The target was D,D-heptose 1,7-bisphosphate phosphatase from unclassified Elusimicrobiota, possibly a single domain of it.

Target sequence: MTRLQARRRAVFLDRDGVLVREVDYLGHVDRLAVMPGAAAAMKALRAAGFKVVVATNQSGVARGYFSLNRLREIHRELKRRLARSGAKWDALYFSPHGPDSGHSWRKPGIGMLQAACRRFRLDLRACYFIGDSTADVLCARRAGCVPVLVRTGKGGRDGKYRARPEKTCRDLAAAARWILAREKTRHKWV

Starting nanobody, numbered sequentially: EVQLLESGGGEVQPGGSLRLSCAASGFTLSDSAMSWYRQAPGKQREWVSVIWPGGLIFYAESVKGRFTISRDNAKNTLYLQMSSLRAEDTAVYYCAKAEDGDFFEADYWGQGTLVTVKP

Modelled complex:
């Protein structure tokens, strides 16, 4: 049990309805809007030592609603807008798979979280997942992360899966505050 | 250690075909998003094709219908079958591995293999 080197911790974020305003298949930068308080929340989590990792399902690519190049443009612009506020992610993962693919890469499969775990040497049991959908909550549960549901976006009302969050918060900013407060009270026990 | 080694480049006449190979070591190829890129003389490196875990495939518009990406999991090898080659396909072709889904900012690159389409 005792190790000289501790694994790093991460907070996983959904993109749509969490980091940016939920729209029906975001396919153009003109509709891109960073959620209020999101940049500040990301900065606070990184300042506390968390890796901040975006994990998003983007089935619009497989459905042909927008090209892979269009998605690339959206993520470049999102990165640029966050940088203007001093915020950044440590990595972004997306699944272009269709909703019926069943592949482990697409949430509620844990493939993206496992990839981040390998890259950053994470202990997933010490990580959090902030999402707006039941797919996010189930993904977190399957990976052994702490699921935090936000009421923005789908607000957990998508109806797709049965999974209970550890905590429900108003938005990303509130979720970040809850995580940071929880880490202070837990630190002494591990 | 992750290593990528491309081979199969060479000279070909217009309309011809080549198959590029990328031998991967240090990781399981089918667990990663694997890409081909190319860089023509004096140009920026550009994305050509990607295969995701689970086999989902995408192509750049300029190569659709002419190029086919594939992999052999038993050999841990990525392929690019190129057909109907044109002068504008002349480039150094690179195999690339991304740690995340940001395929245009791959984390590991091979040394490249030159494809020359003769006038």
């Amino acid at each position: 049990m005792t190790r000289l080197q501790a694994r790093r911790r991460a907070v996983f974020l959904d993109r749509d309805g969490v980091l940016v305003r939920e729209v029906d298949y975001l396919g153009h930068v003109d509709r891109l809007a960073v959620m209020p308080g999101a940049a500040a929340a990301m900065k606070a989590l990184r300042a506390a030592g968390f890796k901040v990792v975006v994990a998003t399902n983007q089935s619009g690519v497989a459905r042909g609603y927008f090209s892979l190049n269009r998605l690339r443009e959206i993520h470049r612009e999102l990165k640029r807008r966050l940088a203007r506020s001093g915020a950044k992610w440590d990595a972004l993962y997306f699944s272009p798979h269709g909703p019926d693919s069943g592949h482990s890469w697409r949430k509620p499969g844990i493939g993206m979280l496992q990839a981040a775990c390998r890259r950053f040497r994470l202990d997933l049991r010490a990580c959090y997942f902030i999402g707006d959908s039941t797919a996010d909550v189930l993904c977190a549960r399957r990976a052994g992360c702490v699921p935090v549901l936000v009421r923005t976006g789908k607000g957990g009302r998508d109806g797709k899966y049965r999974a209970r969050p550890e905590k429900t918060c108003r938005d990303l900013a509130a979720a970040a505050r809850w995580i940071l407060a929880r880490e202070k009270t837990r630190h002494k026990w591990v | 250690e992750v290593q990528l080694l491309e081979s199969g480049g060479g000279e070909v006449q217009p309309g011809g075909s080549l198959r590029l190979s990328c031998a991967a070591s240090g990781f399981t190829l089918s667990d990663s998003a694997m890409s081909w890129y190319r860089q023509a003389p004096g140009k920026q490196r550009e994305w050509v094709s990607v295969i995701w875990p689970g086999g989902l495939i995408f192509y750049a518009e300029s190569v659709k219908g002419r190029f086919t990406i594939s992999r052999d999991n038993a050999k841990n090898t990525l392929y690019l079958q190129m057909s109907s080659l044109r002068a504008e396909d002349t480039a150094v072709y690179y195999c690339a591995k991304a740690e995340d889904g940001d395929f245009f900012e791959a984390d590991y690159w091979g040394q490249g293999t030159l494809v020359t389409v003769k006038p």

All structures and binding outcomes here were predicted, with no experimental measurements behind them.

## Variant 1

The first variant combined p.Val50Trp, p.Glu99Asp and p.Phe103Lys. In the starting nanobody, the first parent, Val50 grazed target Leu68 and Phe103 rested against it, while Glu99 touched target Arg119 and hydrogen-bonded through its backbone to Tyr93.

The modelled interaction became far weaker, with no reliable pose. Bulk or charge beside the nonpolar Leu68 may have been responsible.

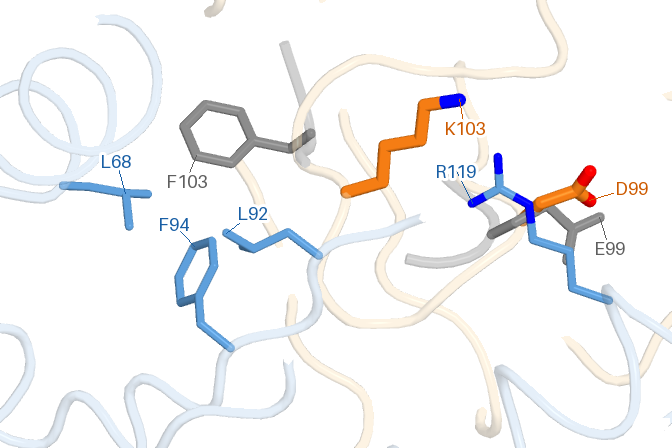
Substitutions p.Glu99Asp and p.Phe103Lys are overlaid on the parent's pose, with old side chains gray, new ones orange, and target Leu68, Leu92, Phe94 and Arg119 blue. In every panel, a dashed line is a polar contact in that particular model; only those that persist from model to model count as bonds in the text.

## Variant 2

Next, p.Leu56Asp replaced a CDR2 leucine lying against target Pro96 and His97, and p.Phe104Lys replaced a CDR3 ring lying against target Arg72.

Predicted binding weakened sharply, and the nanobody could not be placed with confidence. Aspartate probably suited the proline surface poorly, and lysine may have repelled the arginine.

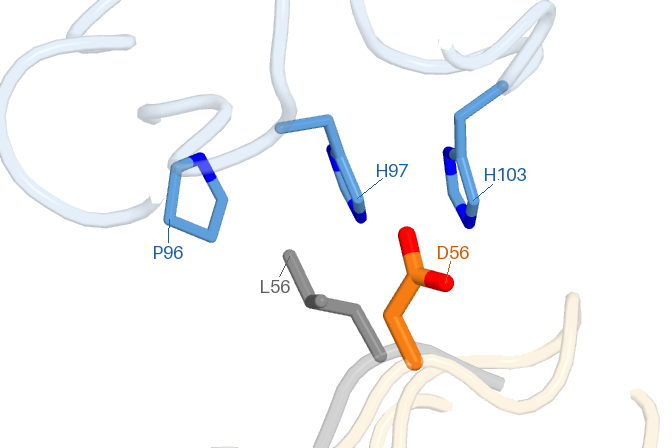
Substitution p.Leu56Asp is shown with target Pro96, His97 and His103.

## Variant 3

Substitutions p.Leu56Asn and p.Phe103Leu altered the side chains covering target Pro96 and His97, and target Leu68, respectively.

The result was a much weaker modelled interaction and no dependable pose. Both polar replacements of binder Leu56 had now fared badly, suggesting a need for nonpolar contact, although neither was tested alone.

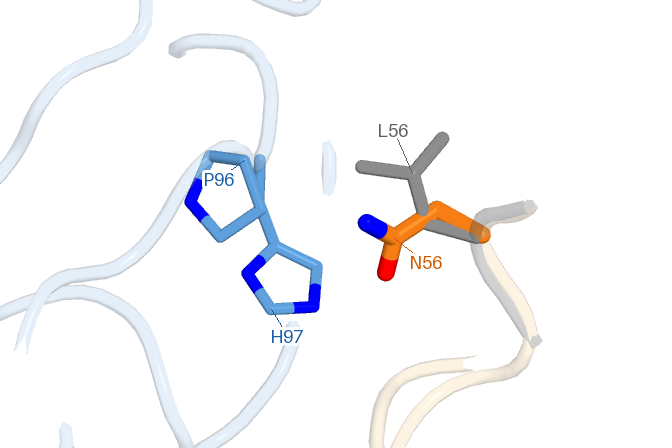
Substitution p.Leu56Asn is overlaid on the parent's pose beside target Pro96 and His97.

## Variant 4

This variant paired p.Trp52Phe with p.Phe104Leu. Binder Trp52 had spanned target Leu68, Phe94, Pro96, His97 and Trp105, while Phe104 met target Arg72.

Predicted strength was essentially unchanged, and the parent stayed. Phe52 retained target Phe94 and Pro96, and Leu104 touched target Arg72 and His75. Binder Phe103 also reached Arg72, while Asp100 left target Tyr93. Smaller hydrophobic side chains apparently sufficed.

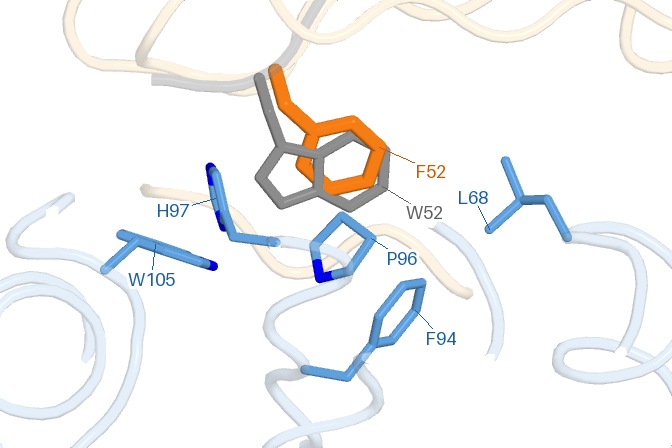
Substitution p.Trp52Phe appears among target Leu68, Phe94, Pro96, His97 and Trp105.

## Variant 5

Here p.Val50Met changed a residue that only brushed target Leu68, and p.Asp107Glu changed one with no stable contact.

The modelled interaction got weaker. No trustworthy pose emerged to explain it, but methionine, like tryptophan earlier, may have been too large for binder position 50.

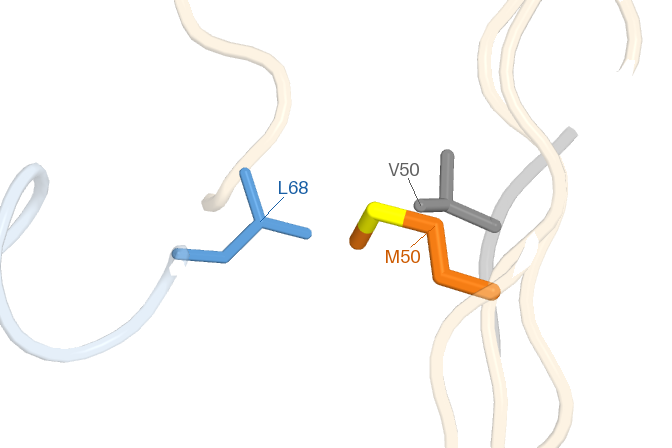
Substitution p.Val50Met is drawn beside target Leu68.

## Variant 6

In CDR1, p.Ser32Tyr replaced a serine with no steady partner. In CDR3, p.Asp100Gly removed a side chain that touched target Leu92 and Tyr93 and formed a salt bridge with Arg119.

The modelled interaction grew stronger, making this the new parent. Tyr32 hydrogen-bonded to target Arg118, while Gly100 only skimmed Tyr93. The new bond or glycine's backbone freedom may have outweighed the lost salt bridge.

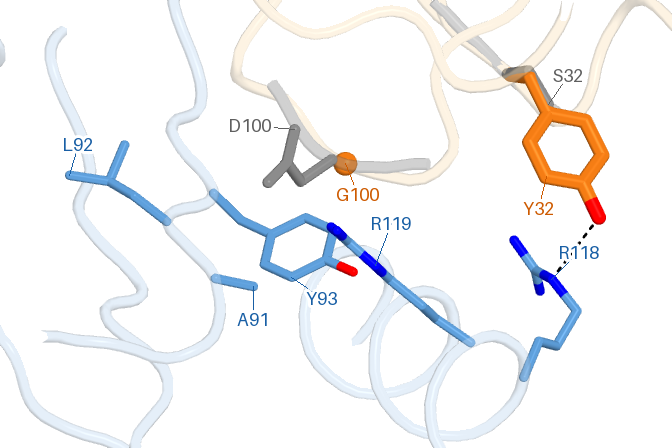
Substitutions p.Asp100Gly and p.Ser32Tyr appear with target Leu92, Tyr93, Arg118 and Arg119.

## Variant 7

Binder Gly54, whose backbone hydrogen-bonded to target His103, and Phe104, which leaned on target Arg72, received p.Gly54Asn and p.Phe104Met.

A large weakening of predicted binding followed, leaving no credible pose. Because position 104 had accepted leucine, the lost glycine was the likelier cause, perhaps through strain in CDR2.

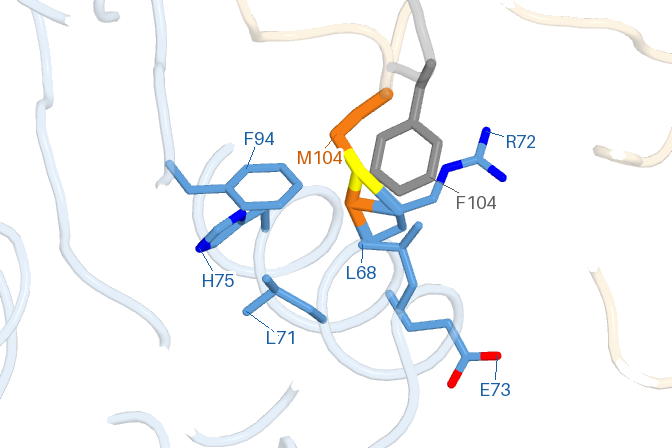
Substitution p.Phe104Met is shown near target Leu68, Arg72, His75 and Phe94.

## Variant 8

Substitutions p.Gly54Thr and p.Gly100Ile added branched side chains to two glycines, the first bonded to target His103 and the second just reaching target Tyr93.

The modelled interaction weakened. Thr54 hydrogen-bonded to target His97 and touched His103, and Ile100 reached target Trp105. However, binder Trp52 lost target Leu68, and binder Pro53 lost its backbone bond to His103. The new contacts may have displaced CDR2.

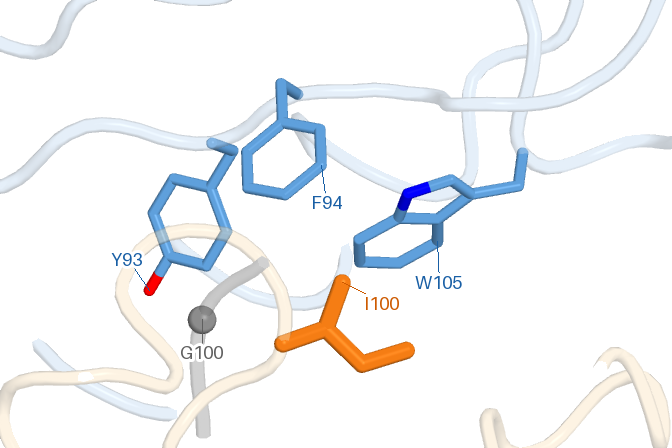
Substitution p.Gly100Ile is drawn with target Tyr93, Phe94 and Trp105.

## Variant 9

With p.Tyr32Arg and p.Asp107Ile, the variant changed a tyrosine hydrogen-bonded to target Arg118 and an aspartate lightly touching target Arg119.

Predicted binding held about level, so neither was kept. Arg32 put positive charge near Arg118, Ile107 found no stable partner, and binder Pro53 lost its bond to target His103. These contacts did not explain the tolerance, but the tyrosine's bond seemed dispensable.

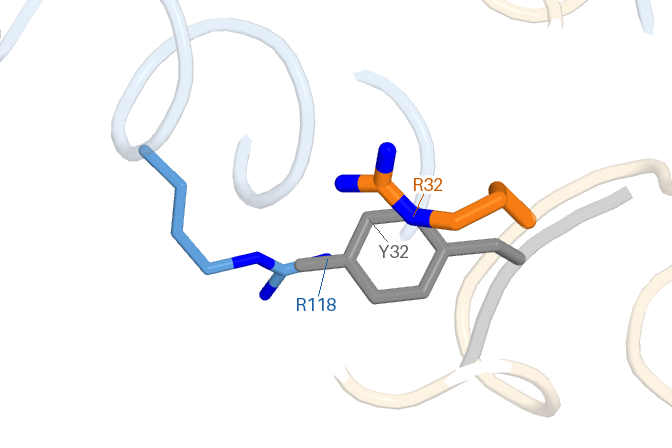
Substitution p.Tyr32Arg appears beside target Arg118.

## Variant 10

Two CDR3 rings were exchanged through p.Phe103Tyr and p.Phe104Trp. Phe103 had contacted target Leu68 and Phe94, and Phe104 target Arg72.

The modelled interaction was about as strong as before, and the parent remained. Tyr103 kept only Leu68, whereas Trp104 covered target Leu71, Arg72 and Phe94. Packing seemed to have been redistributed without net benefit.

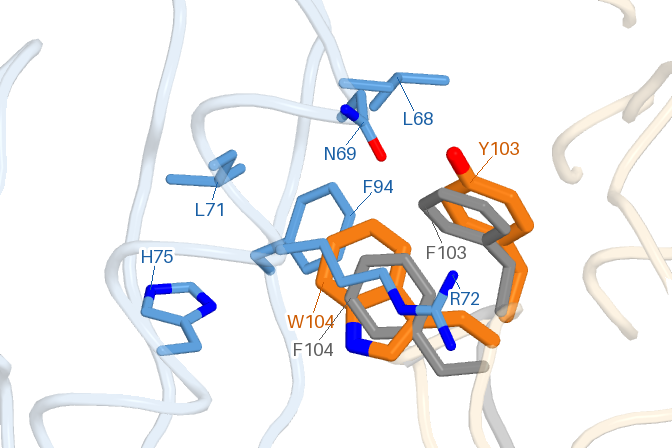
Substitutions p.Phe104Trp and p.Phe103Tyr are shown with target Leu68, Leu71, Arg72 and Phe94.

## Variant 11

Substitution p.Trp52Ile replaced the ring spanning the patch around target Pro96, while p.Gly101Val replaced a glycine that grazed target Leu92, Tyr93, Phe94 and Trp105.

Predicted binding came out weaker. Val101 settled against Tyr93 and Phe94, but Ile52 kept only Pro96. Given the earlier tolerance of phenylalanine, position 52 probably preferred a flat aromatic face.

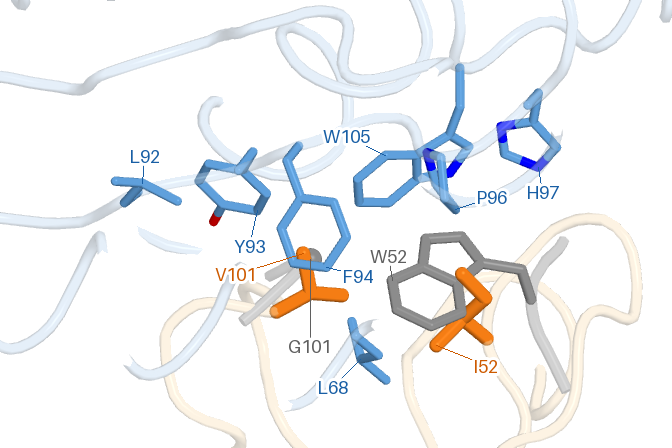
Substitutions p.Trp52Ile and p.Gly101Val appear with target Tyr93, Phe94, Pro96 and Trp105.

## Variant 12

The same broadly packed tryptophan underwent p.Trp52Met, alongside p.Gly100Ile at the glycine brushing target Tyr93.

This pair made the modelled interaction far weaker and left the pose uncertain. Losing the aromatic ring and restricting CDR3 could both have contributed.

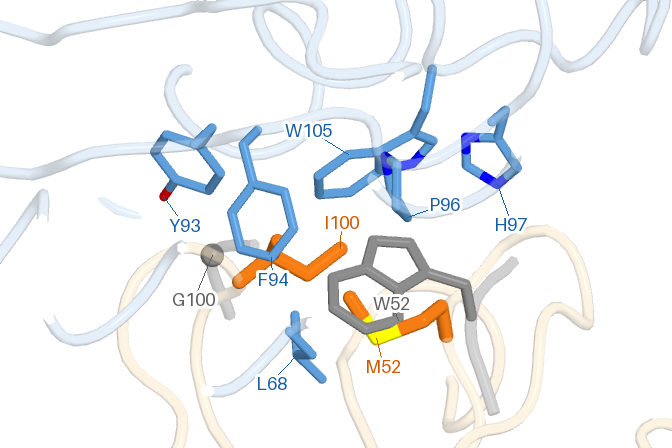
Substitutions p.Trp52Met and p.Gly100Ile are drawn with target Tyr93, Phe94, Pro96 and Trp105.

## Variant 13

This variant carried p.Ala33Ile, p.Glu99Asp and p.Asp107Tyr. Binder Ala33 had no steady contact, Glu99 lay against target Arg119, and binder Asp107 scarcely reached that arginine.

The modelled interaction strengthened, and all three passed into the parent. Ile33 packed against target Trp105, Asp99 formed a salt bridge with Arg119, and Tyr107 had no stable partner. Framework Trp47 gained a hydrogen bond to target Asn69, while binder Phe103 lost target Phe94. The added packing and charge pairing plausibly helped, though no substitution was isolated.

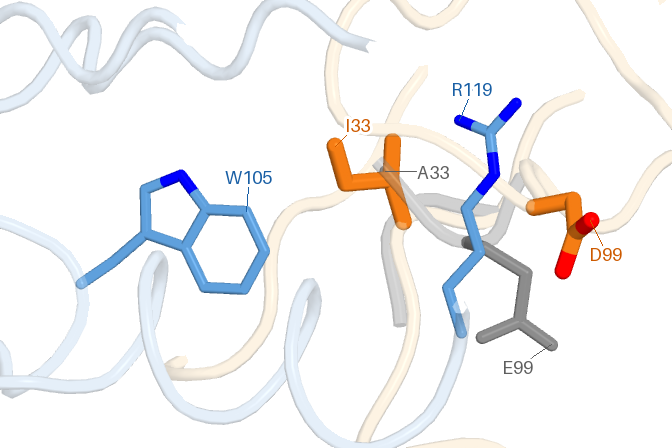
Substitutions p.Glu99Asp and p.Ala33Ile are shown with target Trp105 and Arg119.

## Variant 14

Next came p.Gly100Glu, at a glycine skimming target Tyr93 and Arg119, and p.Phe104Lys, at the ring against target Arg72.

The predicted interaction got weaker. Glu100 bonded to the backbone of target Leu92, touched Tyr93 and paired with Arg119, but binder Asp99 exchanged its own salt bridge for a backbone bond to Tyr93. CDR1 gained contacts with target Arg118. Lys104 stayed against Arg72, where repulsion may have outweighed the gains.

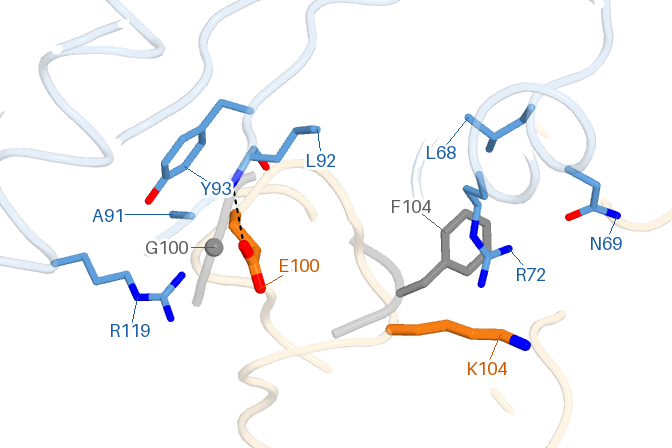
Substitutions p.Gly100Glu and p.Phe104Lys appear with target Arg72, Leu92, Tyr93 and Arg119.

## Variant 15

Substitution p.Phe103Pro replaced a ring resting on target Leu68, and p.Tyr107Asp restored aspartate where tyrosine had no steady partner.

A stronger modelled interaction made this variant the parent. Pro103 packed against target Phe94, and Asp107 took over the salt bridge to target Arg119 from binder Asp99. The backbone of Asp99 bonded to target Tyr93, and that of binder Gly101 to the backbone of Phe94. Proline may have shaped CDR3 to fit this strand, though the restored charge could also have mattered.

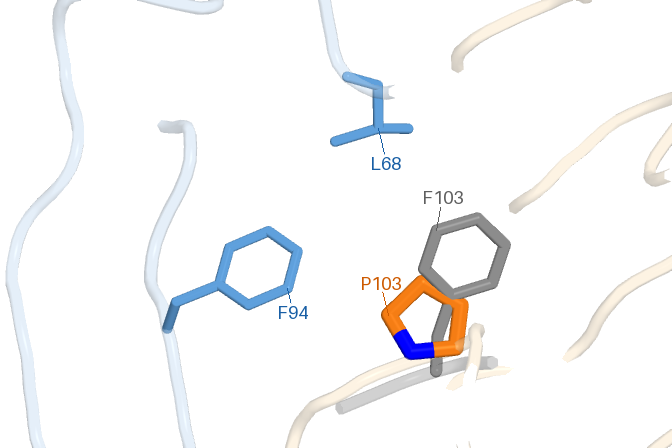
Substitution p.Phe103Pro is drawn with target Leu68 and Phe94.

## Variant 16

Here p.Tyr32Phe altered a residue in faint contact with target Arg118, and p.Pro103Glu replaced the proline against target Phe94.

Predicted binding weakened. Phe32 had no stable contact, while Glu103 touched target His75 and bonded through its backbone to Arg72. Binder Asp99 regained its salt bridge, but hydrogen bonds from binder Asp31 to Arg118 and binder Trp52 to Phe94 disappeared. The nanobody had probably shifted along the target.

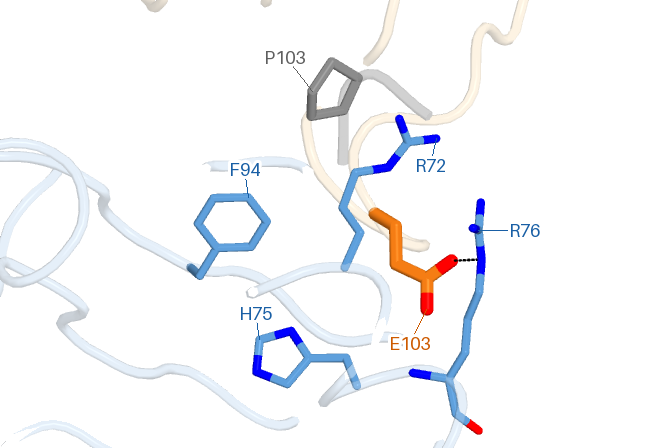
Substitution p.Pro103Glu appears near target Arg72, His75, Arg76 and Phe94, with the parent overlaid on the variant's pose.

## Variant 17

CDR3 received p.Asp99Asn, p.Gly101Ile and p.Asp102Pro. Asp99 had engaged target Tyr93 and Arg119, Gly101 had paired backbone to backbone with target Leu92 and Phe94, and Asp102 had rested on Phe94.

The modelled interaction became much weaker. Asn99 still touched Tyr93 and Arg119, its backbone bond moving to the latter, and Pro102 met target Arg72 and Phe94. Ile101 made only glancing contacts, so lost backbone pairing was a likely cause.

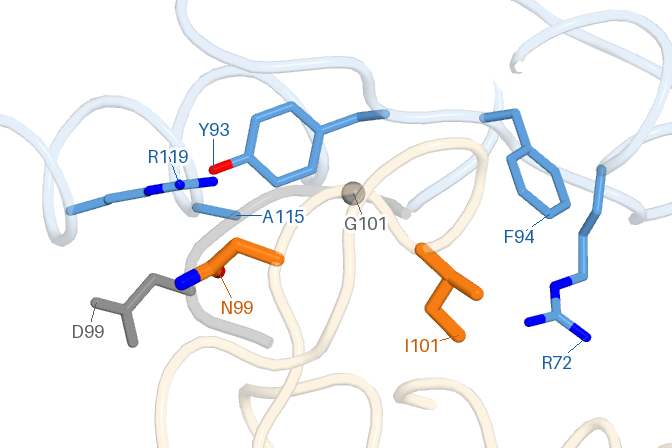
Substitutions p.Gly101Ile and p.Asp99Asn appear near target Arg72, Tyr93, Phe94 and Arg119, with the parent overlaid on the variant's pose.

## What the predictions favored

Variant 15 was the best design, with a far stronger modelled interaction than the start. It carried p.Ser32Tyr, p.Ala33Ile, p.Glu99Asp, p.Asp100Gly and p.Phe103Pro.

Final sequence: EVQLLESGGGEVQPGGSLRLSCAASGFTLSDYIMSWYRQAPGKQREWVSVIWPGGLIFYAESVKGRFTISRDNAKNTLYLQMSSLRAEDTAVYYCAKADGGDPFEADYWGQGTLVTVKP

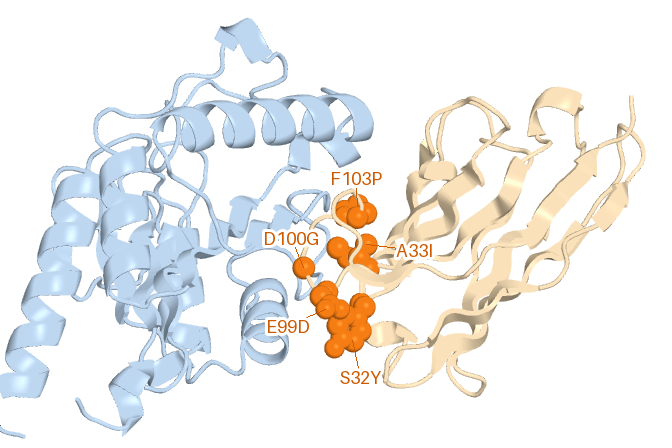
The final complex is shown with the target pale blue, the binder pale orange and side chains differing from the start as orange spheres.

The predictions favored a hydrophobic binder face over target Leu68, Phe94, Pro96 and Trp105, built from an aromatic residue at position 52 with Ile33, Trp47, Pro53, Leu56 and Phe58. In CDR3, they favored glycines at 100 and 101 and proline at 103, with the backbone bonding to the target strand from Leu92 to Phe94. A hydrophobic residue at binder position 104 met target Arg72, while the binder's acidic Glu105 and Asp107 paired with target Lys79 and Arg119.

Because substitutions came in groups, the cautions remained inferences. The predictions disfavored bulk at binder position 50, nonaromatic residues at 52, polar residues at 56, charge at 103, lysine at 104, and larger replacements for the glycines at 54, 100 and 101.